A nanobody against an Acinetobacter LprI-like protein

The binder covered a mostly helical surface of a lysozyme inhibitor LprI-like N-terminal domain-containing protein from Acinetobacter, where acidic and basic side chains lay beside nonpolar ones. All structures and binding effects here were predicted by computation, and none was measured.

Target sequence: MMKKSLLILTLAMSSEIYAAQICAKSANSFEATECLDKEVKRLRTELNTIYKKVYKQTEARKELDTAQKSWSNYKDQQCGDFVSVDSGYSPSTMIFNLDCQVTLLKQRIEFLKSL

Starting nanobody: QVQLVESGGGPVEAGGSLRLSCAASGRTSSIKAIAWFRQAPGKEREFLSVLYVKFDFTSIADSVKGRFTMSRDPAKITVYLQMNGLKPEDTAVYYCAASKSYTTFFDLDEEDVADWGQGTQVTVSS

Computed backbone of the complex, before any changes:
């Protein structure tokens, strides 16, 4: 299989991977968007819970707050601004935005849990 | 910074209709979404609807779906809330809100609101 053919297959598989596994069985793009929107809300709640736990336990509250604001701004730029422009503001753009957010939220939650 | 000015509130009889307007000014290019909220006396503020400007996508809360619709003026940063079949329980202060970020598309949490309007009173008499 040529490298370009593998990239095409990887992109097709990556589209299913970009849609969070919990949403992989959605029947259409609207259902996938709704499912991902709910998953983002769930993960935002989970993040807020772990963030508050870490905030109470650390003496470095100012530094944690600054880091969290920077991370939140990065997420908005990467998943919002970059993805929206790169994908042309179509209905598929909302799926890519939400899937990007799911990815970054999971990573941030895992890091904060390790503290 | 964005200034939001609501208009179109006032008294209305049950079963009637009102159209609220929200005009945005200032650094409006930063606006990603405009939303409507309301607060009835003694209640928490409630999300009603959101419009994502660049997507021309709207979502309406289940509690008012079928009665309320949200739209925009394509020529300017003005959004509308069309309210039909008004009931006494729709009596509230109605707020326009703006967000500068993409978080979720089917609602807007208050923590993500960057700018609030001052609100307009809607009073539905029986």
């Amino acid at each position: 299989m040529m490298k370009k053919s593998l990239l095409i297959l990887t992109l097709a598989m990556s589209s299913e991977i970009y849609a969070a596994q919990i949403c992989a069985k959605s029947a259409n793009s609207f259902e996938a968007t709704e499912c991902l929107d709910k998953e983002v809300k769930r993960l935002r709640t989970e993040l807020n819970t772990i963030y508050k736990k870490v905030y109470k336990q650390t003496e470095a509250r100012k530094e944690l707050d600054t880091a969290q604001k920077s991370w939140s701004n990065y997420k908005d730029q990467q998943c919002g601004d970059f993805v929206s422009v790169d994908s042309g503001y179509s209905p598929s753009t909302m799926i890519f935005n939400l899937d990007c957010q799911v990815t970054l939220l999971k990573q941030r939650i895992e890091f904060l849990k390790s503290l | 910074q964005v200034q939001l000015v609501e208009s179109g509130g006032g008294p209305v009889e049950a079963g009637g209709s009102l159209r609220l307007s929200c005009a945005a000014s200032g650094r409006t290019s930063s606006i990603k979404a405009i939303a409507w909220f309301r607060q009835a006396p003694g209640k928490e503020r409630e999300f009603l609807s959101v419009l994502y400007v660049k997507f021309d996508f709207t979502s309406i809360a289940d509690s008012v779906k079928g009665r309320f619709t949200m739209s925009r003026d394509p020529a300017k940063i003005t959004v509308y809330l069309q309210m039909n079949g008004l009931k006494p329980e729709d009596t509230a202060v109605y707020y326009c809100a703006a967000s500068k970020s993409y978080t979720t598309f089917f609602d807007l949490d208050e923590e993500d609101v960057a700018d609030w309007g001052q609100g307009t009173q809607v009073t539905v008499s029986s």

Numbering ran sequentially along each chain, without an antibody scheme. Binder K32 lay in CDR1, positions 52 to 57 in CDR2, and 101 to 112 in CDR3. Each step made two replacements in the incumbent, the best design so far.

Step 1 tried Y102→Q and F106→G. Y102 had packed on target G80 and made a backbone hydrogen bond to target Q101, while F106 had covered target F30, T33, E34 and D37. The predicted effect on binding was detrimental. Q102 kept only the G80 contact, and G106 only a backbone bond to D37. Losing the broad phenyl surface was a likely cost.

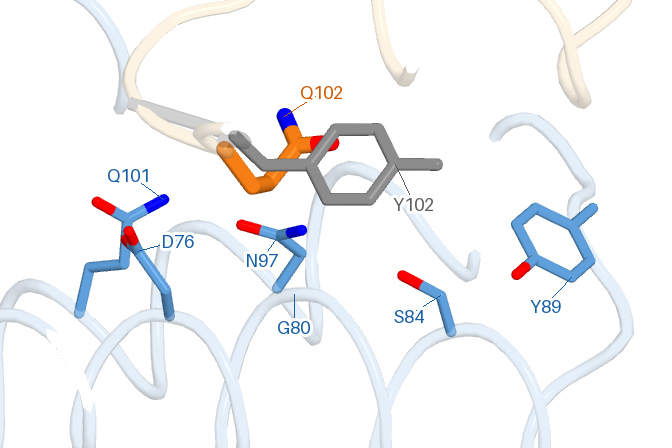
Binder Y102→Q near target G80 and Q101, with the old side chain gray, the new one orange and target residues blue. Throughout, dashed lines are the polar contacts of just the one model drawn; the discussion ignores those that don't recur across predictions.

Step 2 introduced D107→L and D112→L, at aspartates that had formed salt bridges with target K41 and R44, respectively. The predicted advantage went to the incumbent by a wide margin. No reliable pose emerged, plausibly because leucine could not pair with either positive charge.

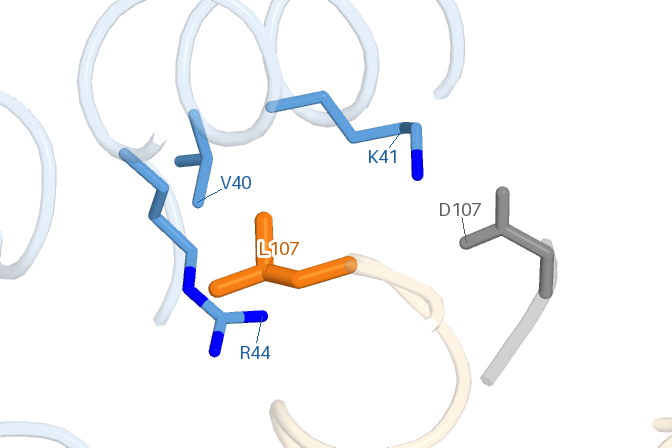
Binder D107→L, laid onto the earlier pose, beside target V40, K41 and R44.

Step 3 combined Y102→F, at the ring over target G80, with T104→G, whose threonine had rested on target D37 and V40. The modelled interaction weakened. F102 stayed on G80 and made backbone bonds to target K75 and D76, but G104 only grazed D37, and binder F106 lost its bond to that residue. Glycine may have left the loop poorly supported.

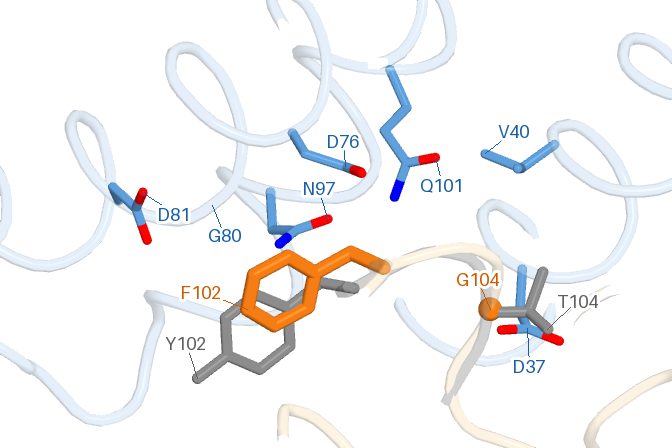
Binder Y102→F and T104→G with target D37, V40, D76 and G80.

Step 4 paired Y102→F, again over target G80, with F55→L, whose ring had touched target Y89, T93 and M94. This variant outperformed the incumbent in predicted binding and replaced it. L55 kept Y89 and T93, while F102 kept G80 without the bond to target Q101. These reduced contacts did not explain the gain, but they suggested that T104→G had been the liability in step 3.

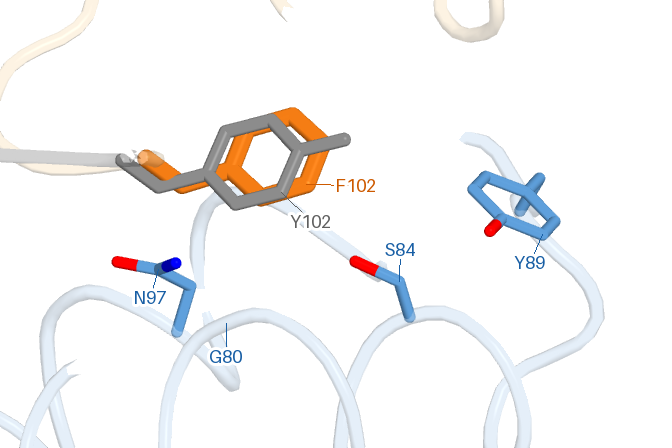
Binder Y102→F near target G80, S84, Y89 and N97.

Step 5 made F57→I and F102→N, where the rings had lain against target M94 and G80, respectively. The edited binder was expected to bind far less strongly. I57 still reached M94, whereas N102 traded G80 for a backbone bond to target N97. A small amide was probably a poor substitute for a flat ring over glycine, which leaves the helix backbone exposed.

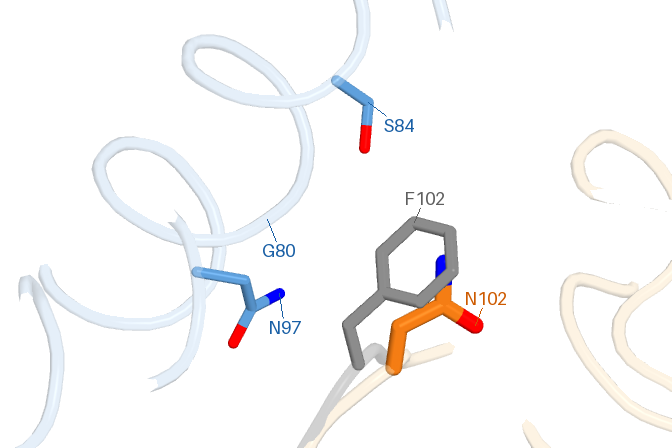
Binder F102→N beside target G80, S84 and N97.

Step 6 tested F105→M and D112→T. F105 had packed against target M94, N97 and L98, its backbone bonded to target D37, and D112 had paired with target R44. The replacements severely compromised predicted affinity, and the binder could not be placed with confidence. Losing either the rigid ring or the charge could have been responsible.

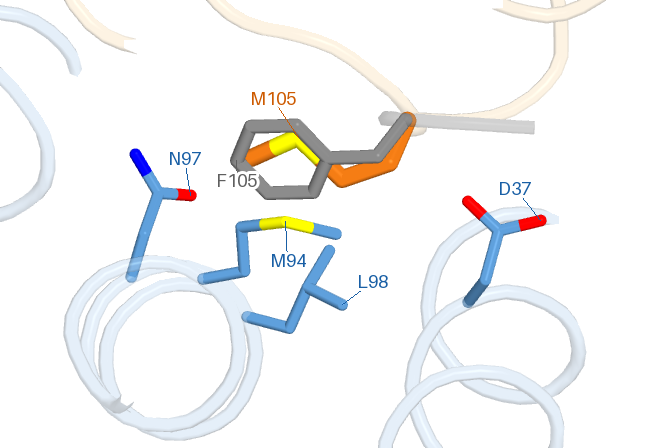
Binder F105→M among target D37, M94, N97 and L98.

Step 7 brought in S101→T and T103→Q. Binder S101 had only brushed target D76, while T103 had leaned on target R44 and made a backbone bond to target Q101. The computed effect on binding was favorable, and the variant became the incumbent. T101 now packed on D76. Q103 retained the threonine's contacts and added hydrogen bonds to target K75 and D76. Its longer reach, with an amide able to both donate and accept, seemed suited to that oppositely charged pair, though either replacement could have contributed.

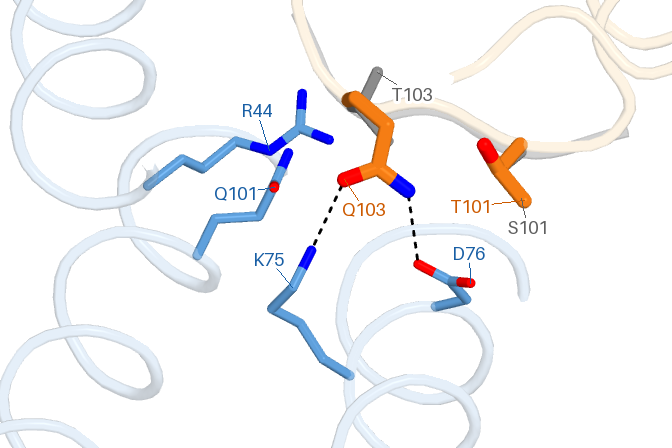
Binder T103→Q and S101→T with target R44, K75, D76 and Q101.

Step 8 tried Q103→W and F105→N, altering the glutamine bonded to target K75 and D76 and the ring on target M94, N97 and L98. Predicted binding strongly favored the incumbent. The variant had no dependable pose. Tryptophan could not reproduce the amide's bonding, and asparagine was probably too small and polar for the methionine and leucine.

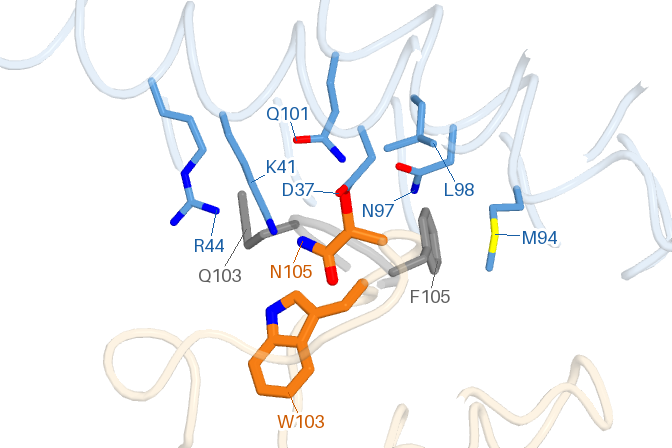
Binder F105→N and Q103→W near target R44, M94, N97 and L98.

Step 9 combined K54→Y, at the lysine lying along target Y89, with Q103→T, at the glutamine reaching target K75 and D76. With these introduced, the predicted interaction weakened. Y54 still touched Y89. T103 kept target R44 and Q101 but lost the K75 and D76 bonds, a plausible cause consistent with step 7.

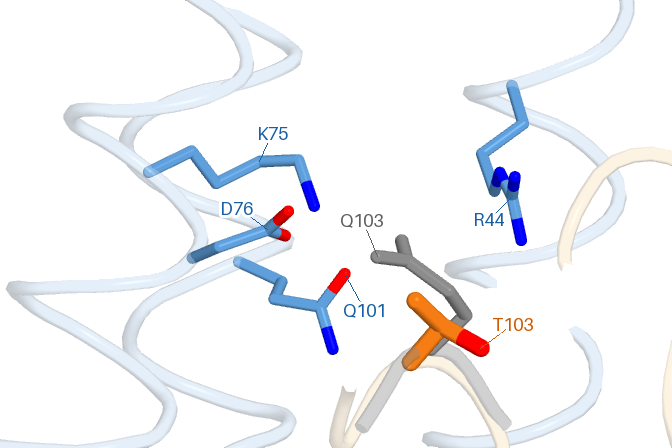
Binder Q103→T with target R44, K75, D76 and Q101.

Step 10 made F102→H and D112→Q. F102 had covered target G80, its backbone by then bonded to target Q101, and D112 had paired with target R44. This variant fell far short of the incumbent in modelled binding. H102 kept just the backbone bond, Q112 hardly met R44, and binder Q103 lost its packing on that arginine. A neutral amide apparently could not stand in for the carboxylate, although the more polar ring may also have hurt.

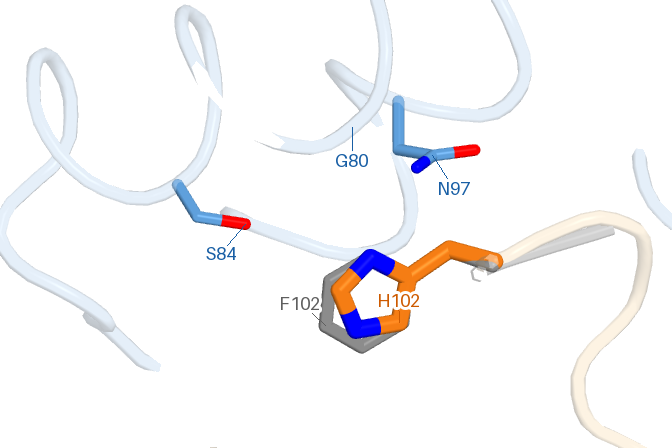
Binder F102→H near target G80, S84 and N97.

Step 11 introduced F57→I and F105→D, at two rings that had both contacted target M94. The resulting binder was predicted to bind much less strongly, and its placement was uncertain. Aspartate would have put a charge against nonpolar side chains and near target D37, both probably unfavorable.

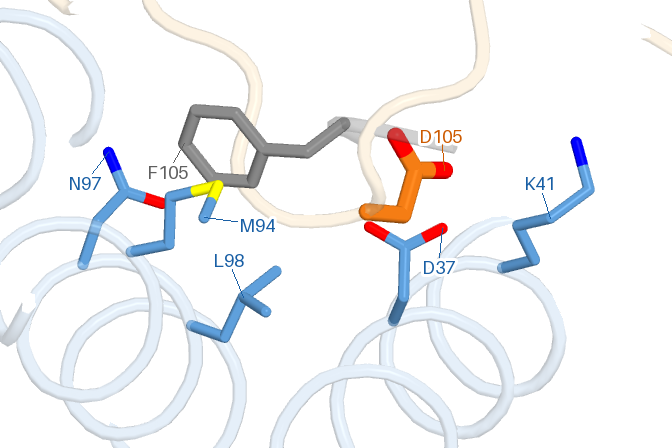
Binder F105→D, laid onto the earlier pose, among target D37, M94, N97 and L98.

Step 12 tested K54→F and T101→L, whose original side chains had touched target Y89 and D76, respectively. The pair reduced computed affinity. Both new residues kept the same partners, so the contacts offered no explanation. As in step 9, an aromatic at 54 came with no overall benefit.

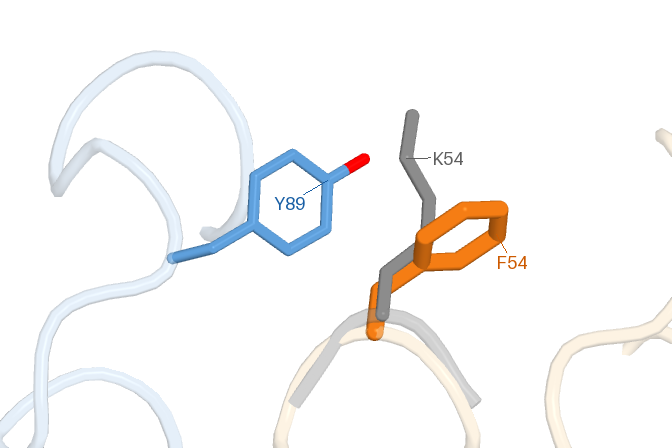
Binder K54→F beside target Y89.

Step 13 paired F105→V, at the ring on target M94, N97 and L98, with D112→A, at the salt bridge to target R44. The predicted effect on binding was strongly detrimental. V105 kept M94 and L98 but exchanged N97 for target T33, and A112 made no lasting contact. Binder Q103 also lost its bonds to target K75 and D76, suggesting that the smaller side chains let CDR3 shift.

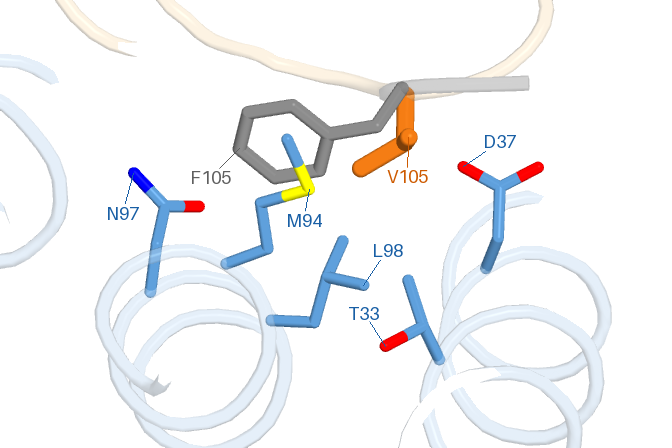
Binder F105→V with target T33, D37, M94, N97 and L98.

Step 14 tried L55→K and D112→V. The leucine had rested on target Y89 and T93, and the aspartate had engaged target R44. The incumbent held a large advantage in predicted binding, and no convincing pose was found. Removing the acid was again a likely cause, perhaps compounded by adding a charge at a packing position.

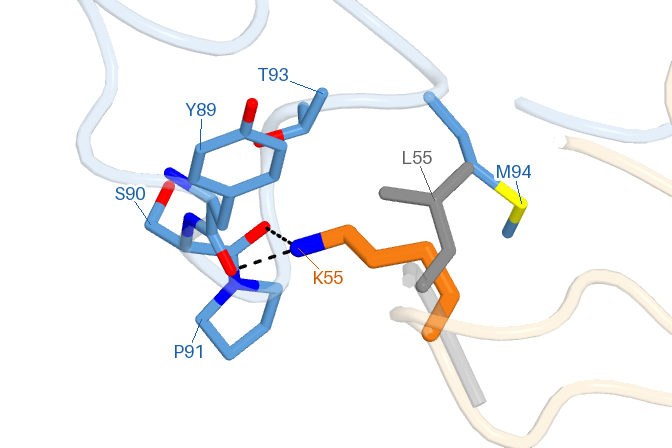
Binder L55→K near target Y89, T93 and M94.

Step 15 made L55→W, at the contact with target Y89 and T93, and D107→E, at an aspartate that had paired with target K41 while sitting near the like charge of target D37. The modelled interaction weakened. Yet W55 added packing on target M94 and hydrogen bonds to the backbone of target Y89 and S90. E107 kept the salt bridge and avoided D37, though it no longer packed on K41. The contacts gave no clear reason for the decline.

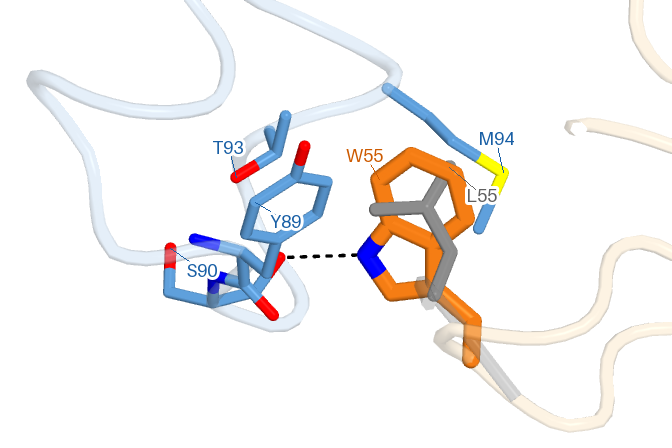
Binder L55→W with target Y89, S90, T93 and M94.

Step 16 combined Y52→W and F102→Y. Y52 had made no persistent target contact, while F102 had covered target G80 and bonded through its backbone to target Q101. The variant surpassed the incumbent in predicted binding and took its place. W52 likewise stayed off the target, and Y102 kept G80 without the backbone bond. The contacts did not account for the gain, though W52 might have helped shape the binder's loops.

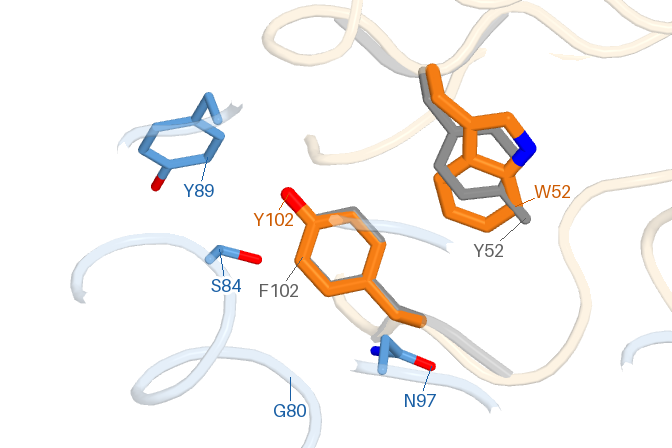
Binder F102→Y and Y52→W, with target G80, S84, Y89 and N97.

That variant was the best overall, with a confidently modelled interface and far better predicted binding than the start. It carried Y52→W, F55→L, S101→T and T103→Q, with position 102 back at tyrosine.

Final nanobody: QVQLVESGGGPVEAGGSLRLSCAASGRTSSIKAIAWFRQAPGKEREFLSVLWVKLDFTSIADSVKGRFTMSRDPAKITVYLQMNGLKPEDTAVYYCAASKTYQTFFDLDEEDVADWGQGTQVTVSS

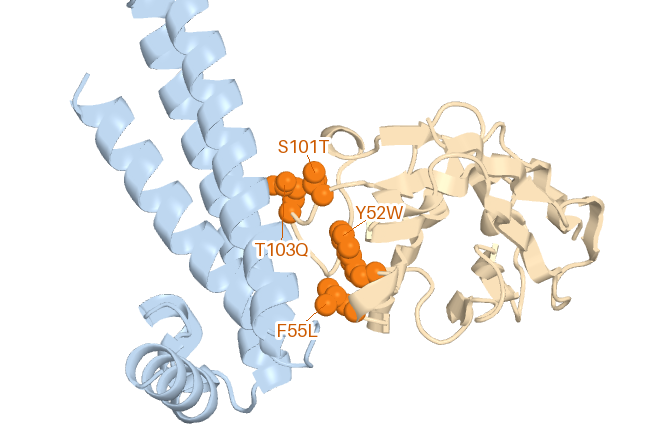
The final complex, with the target pale blue, the binder pale orange and side chains differing from the start as orange spheres.

Because replacements came in pairs, the preferences at single positions remained inferences. The predictions favored an interface carried mainly by CDR3, with F105 on target M94, N97 and L98, F106 on target F30, T33, E34 and D37, and tyrosine or phenylalanine at 102 over target G80. They favored threonines at 101 and 104, and glutamine at 103 to reach target K75 and D76. Binder D107, D109, E111 and D112 supplied negative charge for target K41 and R44. In CDR2, the preferred design had K54 and L55 against target Y89, F57 on target M94, and W52 without direct contact. Binder D109, E111 and K32, the last paired with target D81, were never varied.

The predictions most consistently disfavored designs that neutralized D112 or gave up F105. Isoleucine at 57, glutamine, asparagine or histidine at 102, glycine at 104 or 106, and aromatics at 54 also appeared only in variants predicted to bind less well.